Biochemist: The target is a DUF6984 domain-containing protein from Gammaproteobacteria, possibly just one domain of it: MRKLTPKEAEIINKLVTLAKLKIDTKNLLVRPLNDGGMGSLALGENYDKRMFGKQAAEFIFKDLDDTLISAALNLDLQGNLYELDLWKVDFSPTQVLQ

The starting binder is a nanobody, numbered sequentially rather than by an antibody scheme: DVQLVESGGGLVQPGGSLRLSCAASGDTIDGYLMGWYRQAPGKQRELVATILTERIIGYADSVKGRFTISRDNAKNTVYLQMNSLRPEDTAVYYCNAKDISDLDNLTSYWGQGTLVTVSS

Modelled complex:
């Protein structure tokens, strides 16, 4: 597991603000998910033993090739950060995270 | 506001085909990011296909080559043509419309879903 990159932090902090959560993400540990290079992340420890609870926020932004990316912040059943769900609308790999 | 009504689901044998329709009312779907999602019992809802324009279309790997998303703006309707259906395609299929006029504060609209059962 690792800390967020600057771009990942920008995306997640915007989602945290949209969700009206008061969470400090500076030391958040994350693991890339296998999504074909679109950039989804497991958030926090014990991801594989926790369960999806709900989507807390979502926004769309443009990748470097002007294709739209959807970013969603998901929480587990306990209301803790669970998942960053990124997908590009044509399902190609994200460029802005590279 | 947009209201979405899915139709065209049913029981089909493996290898069969179905065409789902998503009829929209309340606003034109021109300019919305339209999508089909599915949810099998006990699983999370997953994205199947998206269409923004005739040239900007995406498919999940599990359906690529078998499913085709399209839209007819004159009928305010989005379609999902599903060919070569498999038992693992069994799910409730949902239409989604995302208003992308404010990318920082998305509004999404969902239909009630249409059941597709692929079984011998």
């Amino acid at each position: 597991m690792r800390k967020l990159t600057p771009k990942e932090a920008e995306i997640i902090n915007k989602l945290v603000t949209l969700a009206k959560l008061k969470i400090d993400t500076k030391n958040l540990l994350v693991r890339p998910l296998n999504d074909g290079g679109m950039g989804s992340l497991a958030l926090g420890e014990n991801y594989d033993k926790r369960m999806f609870g709900k989507q807390a926020a979502e926004f769309i932004f443009k990748d470097l090739d002007d294709t739209l990316i959807s970013a969603a912040l998901n929480l587990d059943l306990q209301g803790n950060l669970y998942e960053l769900d990124l997908w590009k609308v044509d399902f190609s790999p994200t460029q802005v995270l590279q | 506001d947009v209201q979405l009504v899915e139709s065209g689901g049913g029981l089909v044998q493996p290898g069969g085909s179905l065409r789902l329709s998503c009829a929209a009312s309340g606003d034109t779907i021109d300019g919305y990011l339209m999508g089909w999602y599915r949810q099998a019992p006990g699983k999370q809802r997953e994205l199947v296909a998206t269409i923004l324009t005739e040239r900007i279309i995406g498919y999940a790997d599990s359906v690529k080559g078998r499913f085709t998303i399209s839209r007819d703006n004159a009928k305010n309707t989005v379609y999902l043509q599903m060919n070569s259906l498999r038992p693992e395609d069994t799910a409730v299929y949902y239409c989604n419309a995302k208003d992308i006029s404010d990318l920082d504060n998305l509004t999404s609209y969902w239909g009630q879903g249409t059941l597709v059962t692929v079984s011998s």

Where does it sit?

Structural biologist: Across a largely hydrophobic surface of target strands and loops. CDR1, CDR2 and the framework cover target W87, V89 and F91, while CDR3 lies along target E58 to I60 and reaches helical K14. All structures and binding effects here are computed, and none has been tested experimentally.

Biochemist: The first step is I56V in CDR2, where the isoleucine grazes target V89. Would you expect it to loosen the hold?

Structural biologist: No, it is predicted to tighten it. Valine packs against target V89, perhaps because the shorter side chain settles closer, and framework Q44 gains a hydrogen bond to target E83. This becomes the incumbent, the best design so far, on which the next mutation is made.

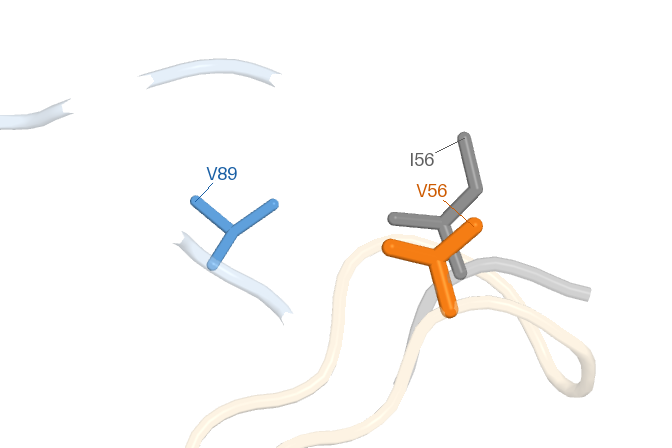
I56V beside target V89, with the old side chain gray, the new one orange and target residues blue. Only one of the repeated predictions is pictured each time, with dashes for its possible hydrogen bonds; the discussion ignores those that don't recur across predictions.

Biochemist: In CDR3, L103 packs against target I60, and their backbones hydrogen-bond. What's L103I likely to do to binding?

Structural biologist: Likely diminish it greatly. No reliable complex emerges, so the incumbent stays. Isoleucine branches right beside the backbone, which might disturb that pairing.

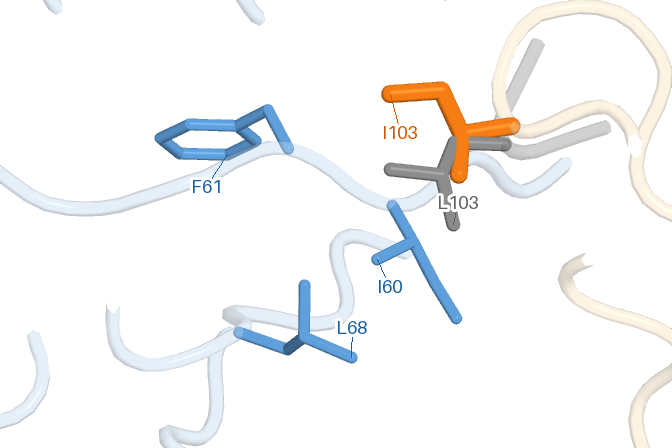
L103I with target I60, F61 and L68.

Biochemist: Next come T50Q, Y59L and L103T together. In CDR2, T50 rests on target W87, V89 and F91, and Y59 skims F91; L103 pairs with target I60. Would this version hold more firmly?

Structural biologist: No, far less firmly in the prediction, with no trustworthy placement. Threonine branches as isoleucine does, and glutamine may crowd position 50, but the blame can't be apportioned.

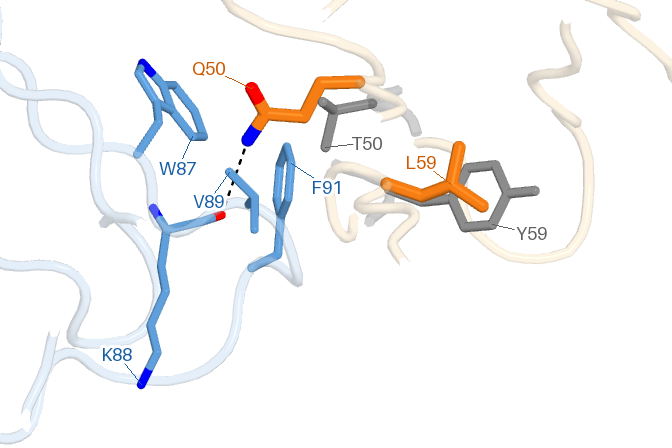
T50Q and Y59L with target W87, V89 and F91.

Biochemist: L106 in CDR3 lies against target E58 and I60. Is the effect of L106V on affinity positive, negative or null?

Structural biologist: Null, as modeled, so it isn't kept. Valine retains those contacts and adds target F59. Binder K98 settles against target W87, and binder Q44 trades target E83 for Y82. Either side chain seems to fit here.

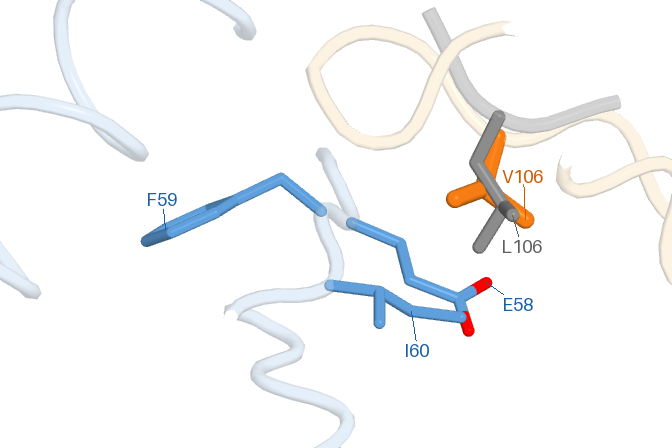
L106V with target E58, F59 and I60.

Biochemist: Now L106V returns with I57F and T107I. Binder I57 brushes target V89 and D90, and T107 has no lasting contact. Is this a poorer binder than the incumbent?

Structural biologist: No, it is predicted to be better, and all three mutations carry forward. V106 lies on target E58, F59 and I60, and binder I100 now packs on target I60. F57 remains peripheral and I107 has no steady partner. Since L106V alone changed little, the combination may reshape CDR3.

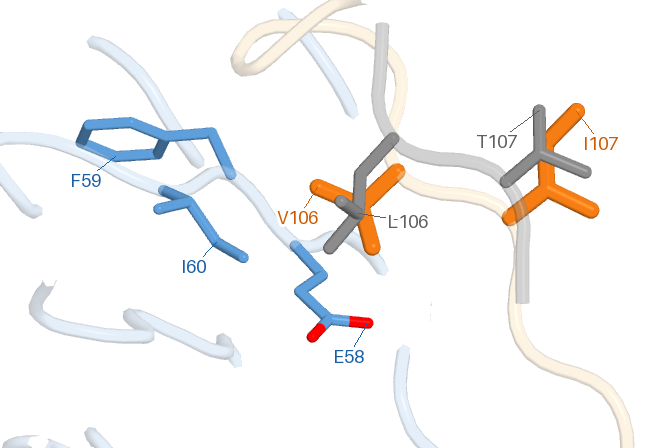
L106V and T107I with target E58, F59 and I60.

Biochemist: Binder T50 sits on target W87 and hydrogen-bonds to the V89 backbone. Would you expect T50L to loosen the hold?

Structural biologist: Yes, the modeled hold is much looser. Leucine contacts target W87 and F91 but has no hydroxyl for that bond, and binder G58 also loses its backbone bond to V89. A small polar side chain probably helps seat CDR2.

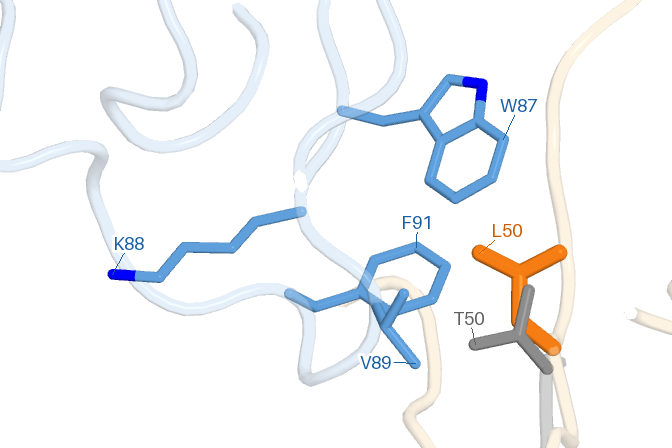
T50L with target W87, V89 and F91.

Biochemist: Binder F57 only brushes target V89 and D90. What's F57T likely to do?

Structural biologist: Likely nothing, so F57 stays. Threonine makes the same glancing contacts, suggesting the aromatic ring is dispensable.

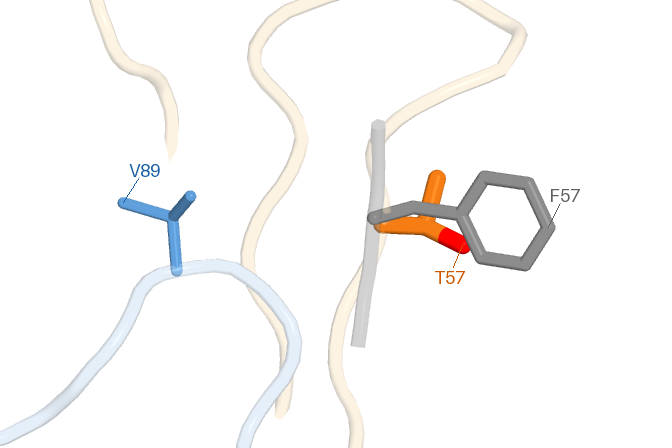
F57T beside target V89.

Biochemist: L52 in CDR2 lightly touches target L68. With L52I, would the binder hold more firmly?

Structural biologist: No, less firmly, according to the prediction. Isoleucine actually packs against target L68 and V89, so the contacts don't explain the loss.

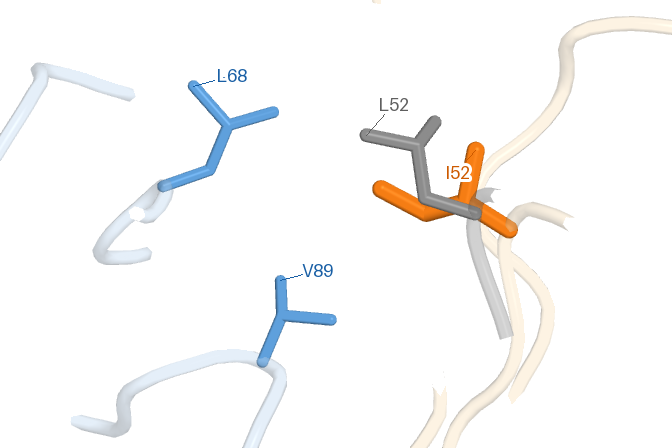
L52I with target L68 and V89.

Biochemist: Binder V106 covers target E58, F59 and I60. Is the effect of reverting it, V106L, positive, negative or null?

Structural biologist: Negative, as computed. Leucine covers the same residues, but binder I100 leaves target I60. The two were equivalent earlier, so valine's advantage seems to depend on the accompanying mutations, perhaps by leaving room for I100.

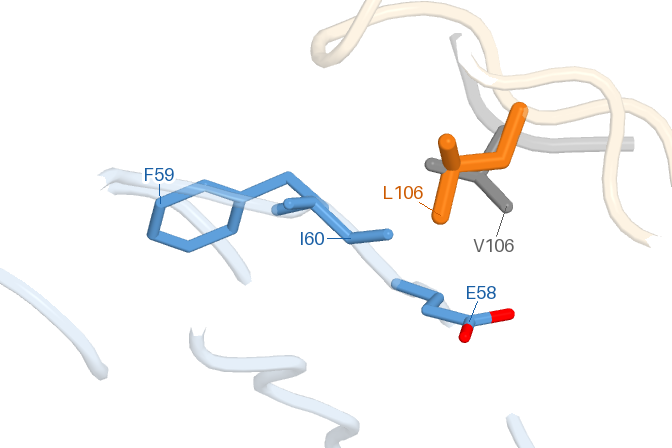
V106L with target E58, F59 and I60.

Biochemist: Binder Y59 skims target F91. Is the Y59I variant a poorer binder than the incumbent?

Structural biologist: No, it is predicted to be equivalent, and isn't adopted. Isoleucine skims F91 too, so neither ring nor hydroxyl appears essential.

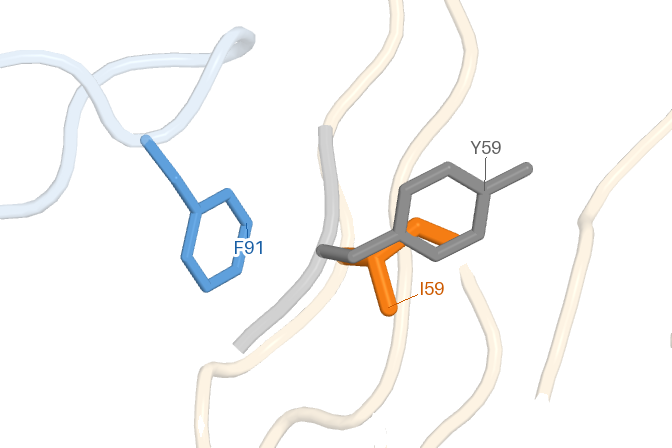
Y59I beside target F91.

Biochemist: L33 in CDR1 nestles against target W87 and V89. Would you expect L33K to loosen the hold?

Structural biologist: Yes, drastically: the prediction yields no dependable complex. Burying a charge against those nonpolar side chains is probably too costly.

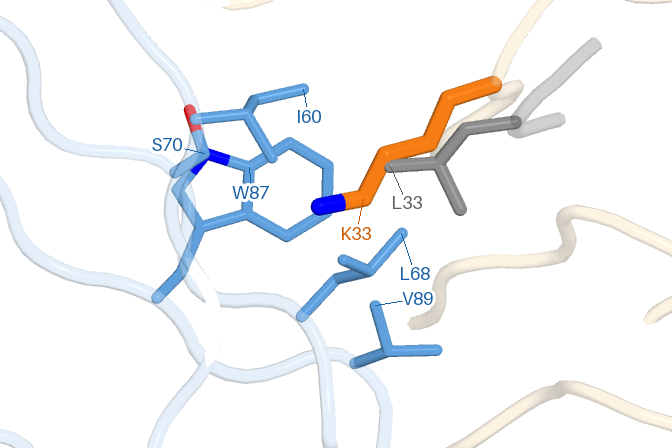
L33K with target I60, L68, W87 and V89.

Biochemist: Back to binder Y59 and its light touch on target F91. What's Y59D likely to do?

Structural biologist: Likely diminish binding. Aspartate still grazes F91, but the interface shifts. Binder Y37, F57 and A60 gain contacts with target W87, V89 and F91 respectively, while binder L33 and G58 lose target V89 and binder I100 loses target I60. Since isoleucine is tolerated, charge or lost hydrophobicity may be responsible.

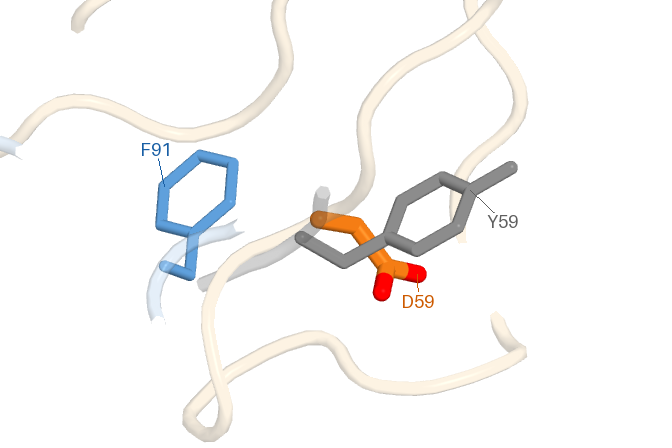
Y59D beside target F91.

Biochemist: G58 in CDR2 makes a backbone hydrogen bond with target V89. Would G58F give a firmer hold?

Structural biologist: No, a weaker one is predicted. The ring lies on target V89 and D90, but the backbone bond goes, as do binder T50's bond and L33's packing with V89. Binder I100 slips off too. New contacts, including binder N105 with target L18, don't compensate. The side chain probably displaces CDR2.

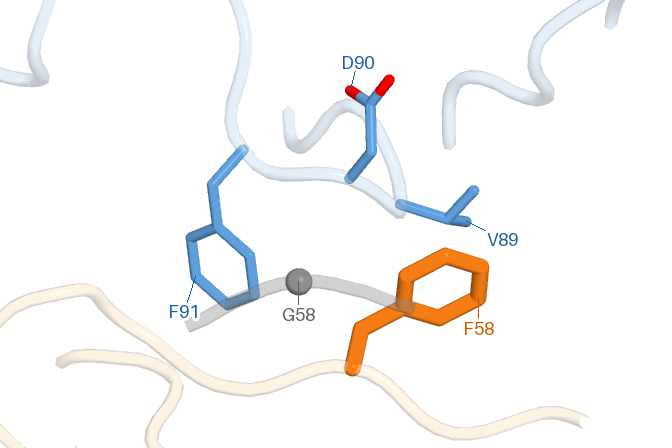
G58F with target V89, D90 and F91.

Biochemist: Take G58N, Y59N and L103A together. The old residues bond to target V89, skim F91 and pair with I60, respectively. Is the effect positive, negative or null?

Structural biologist: Strongly negative in the model. Neither asparagine finds a steady partner, and alanine keeps the backbone bond to target I60 without the packing. Binder V106 and S108 gain hydrogen bonds to target E58, but weakening both CDR2 and CDR3 plausibly outweighs that.

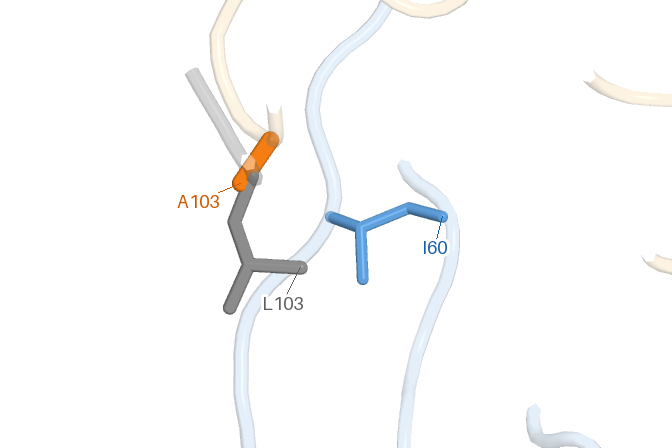
L103A beside target I60.

Biochemist: S108 in CDR3 just reaches target E58. Is S108N a poorer binder than the incumbent?

Structural biologist: No, it is predicted to be better, and becomes the incumbent. Asparagine hydrogen-bonds to target E58, its longer amide apparently reaching the carboxylate more readily.

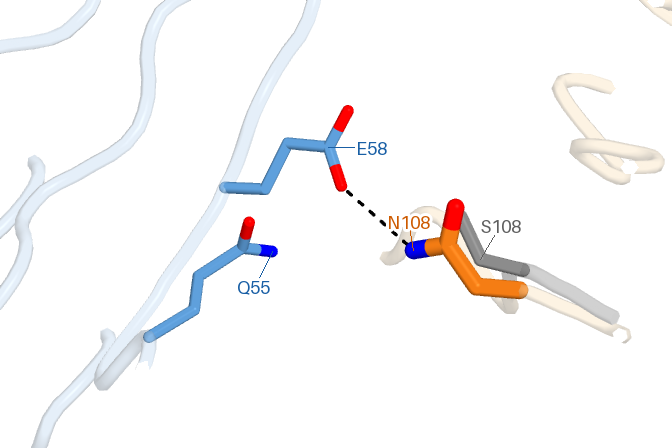
S108N with target Q55 and E58.

Biochemist: Next are L33Q, T50R and L103Y. Binder L33 and T50 both engage target W87 and V89, and L103 pairs with target I60. Would you expect a looser hold?

Structural biologist: Yes, much looser by the prediction. Q33 and R50 keep target W87 but lose V89, as does binder G58. Y103 keeps target I60 and adds L68, and binder Q44 gains bonds to target Y47 and Y82. Losing V89 is the likely problem, though no single mutation can be blamed.

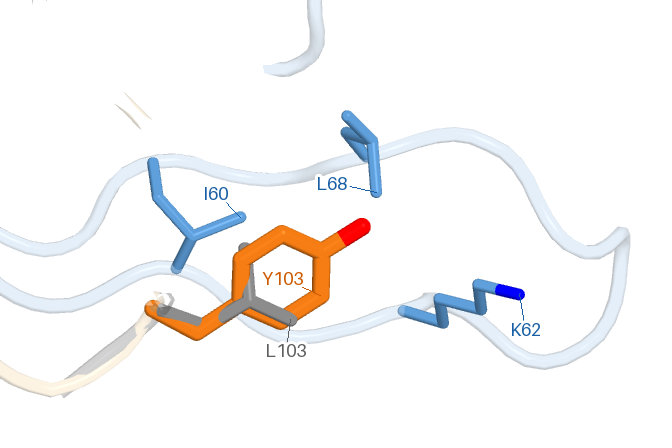
L103Y with target I60, K62 and L68.

Biochemist: Binder G58 has that backbone bond to target V89. What's G58A likely to do?

Structural biologist: Likely diminish binding severely. Alanine touches target D90 and F91 instead, and binder T50's bond and V56's packing with V89 vanish. Even a methyl seems to disrupt the close approach. Why it fares worse than phenylalanine is unclear.

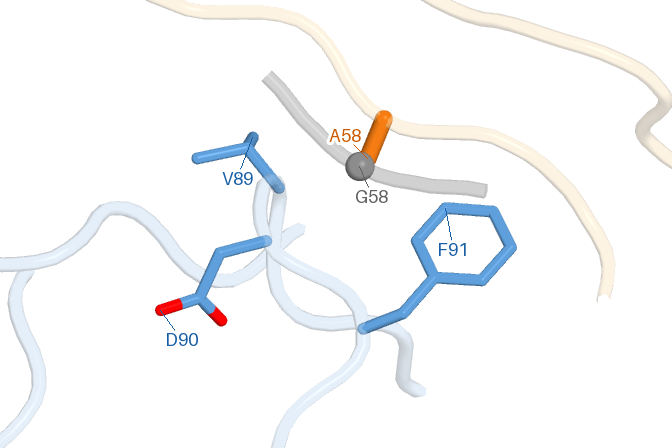
G58A with target V89, D90 and F91.

Biochemist: Binder N108 hydrogen-bonds to target E58. Would N108K hold more firmly?

Structural biologist: No, it is expected to hold far less firmly. Lysine forms a salt bridge with E58, but binder V56 and G58 lose their grip on target V89. Accommodating the long side chain may tilt the whole nanobody.

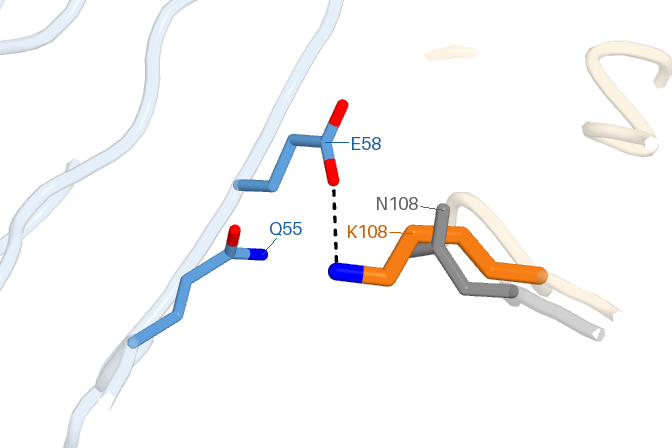
N108K with target Q55 and E58.

Biochemist: Consider L52Y, Y59V and D104I. Binder L52 brushes target L68 and V89, Y59 skims target F91, and D104 in CDR3 forms a salt bridge with target K14. Positive, negative or null?

Structural biologist: Null in the prediction, so the incumbent stands. Y52 packs on target L68, V59 still skims F91, and I104 swaps the salt bridge for packing on target L18 and F59. Binder I100 loses target I60. Gains and losses may cancel.

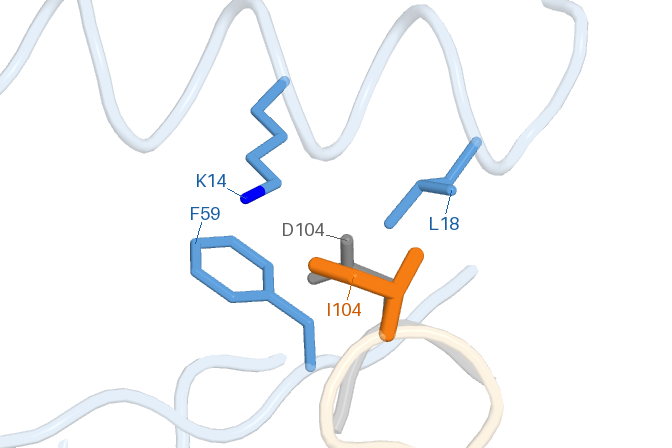
D104I with target K14, L18 and F59.

Biochemist: Which design comes out best overall?

Structural biologist: The one carrying I56V, I57F, L106V, T107I and S108N, with a confidently modeled interface and far better predicted binding than the start: DVQLVESGGGLVQPGGSLRLSCAASGDTIDGYLMGWYRQAPGKQRELVATILTERVFGYADSVKGRFTISRDNAKNTVYLQMNSLRPEDTAVYYCNAKDISDLDNVINYWGQGTLVTVSS

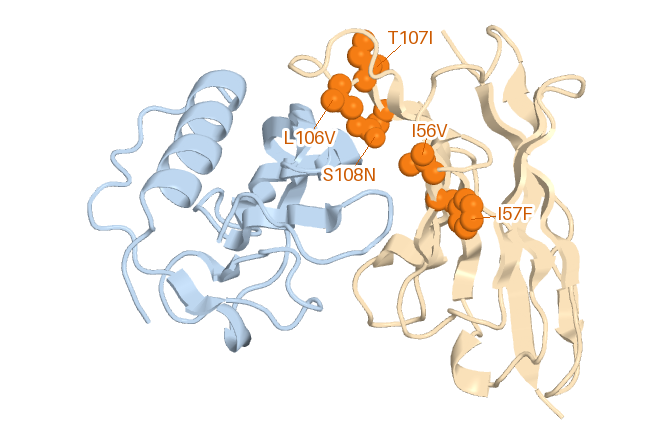
The final complex, with the target pale blue, the binder pale orange and side chains that differ from the start as orange spheres.

Biochemist: So what does this target want from a binder?

Structural biologist: The predictions favor securing two patches together. Around target W87, V89 and F91, they favor hydrophobic binder residues L33, L47 and V56, a small hydrogen-bonding threonine at 50, and glycine at 58 for backbone pairing. Along target E58 to I60, they favor binder L103 with its backbone bond, V106 alongside I100, and a neutral amide at 108. Binder K98's salt bridge to target E58 persists, but is never varied.

Binder positions 57 and 59 are more forgiving, and the salt bridge from 104 appears replaceable, at least in combination. The predictions disfavor lysine at 33 or 108, aspartate at 59, isoleucine at 52 or 103, more bulk at 50, and the side chains tried at 58. New contacts repeatedly fail to compensate when the backbone bonds to target V89 are lost.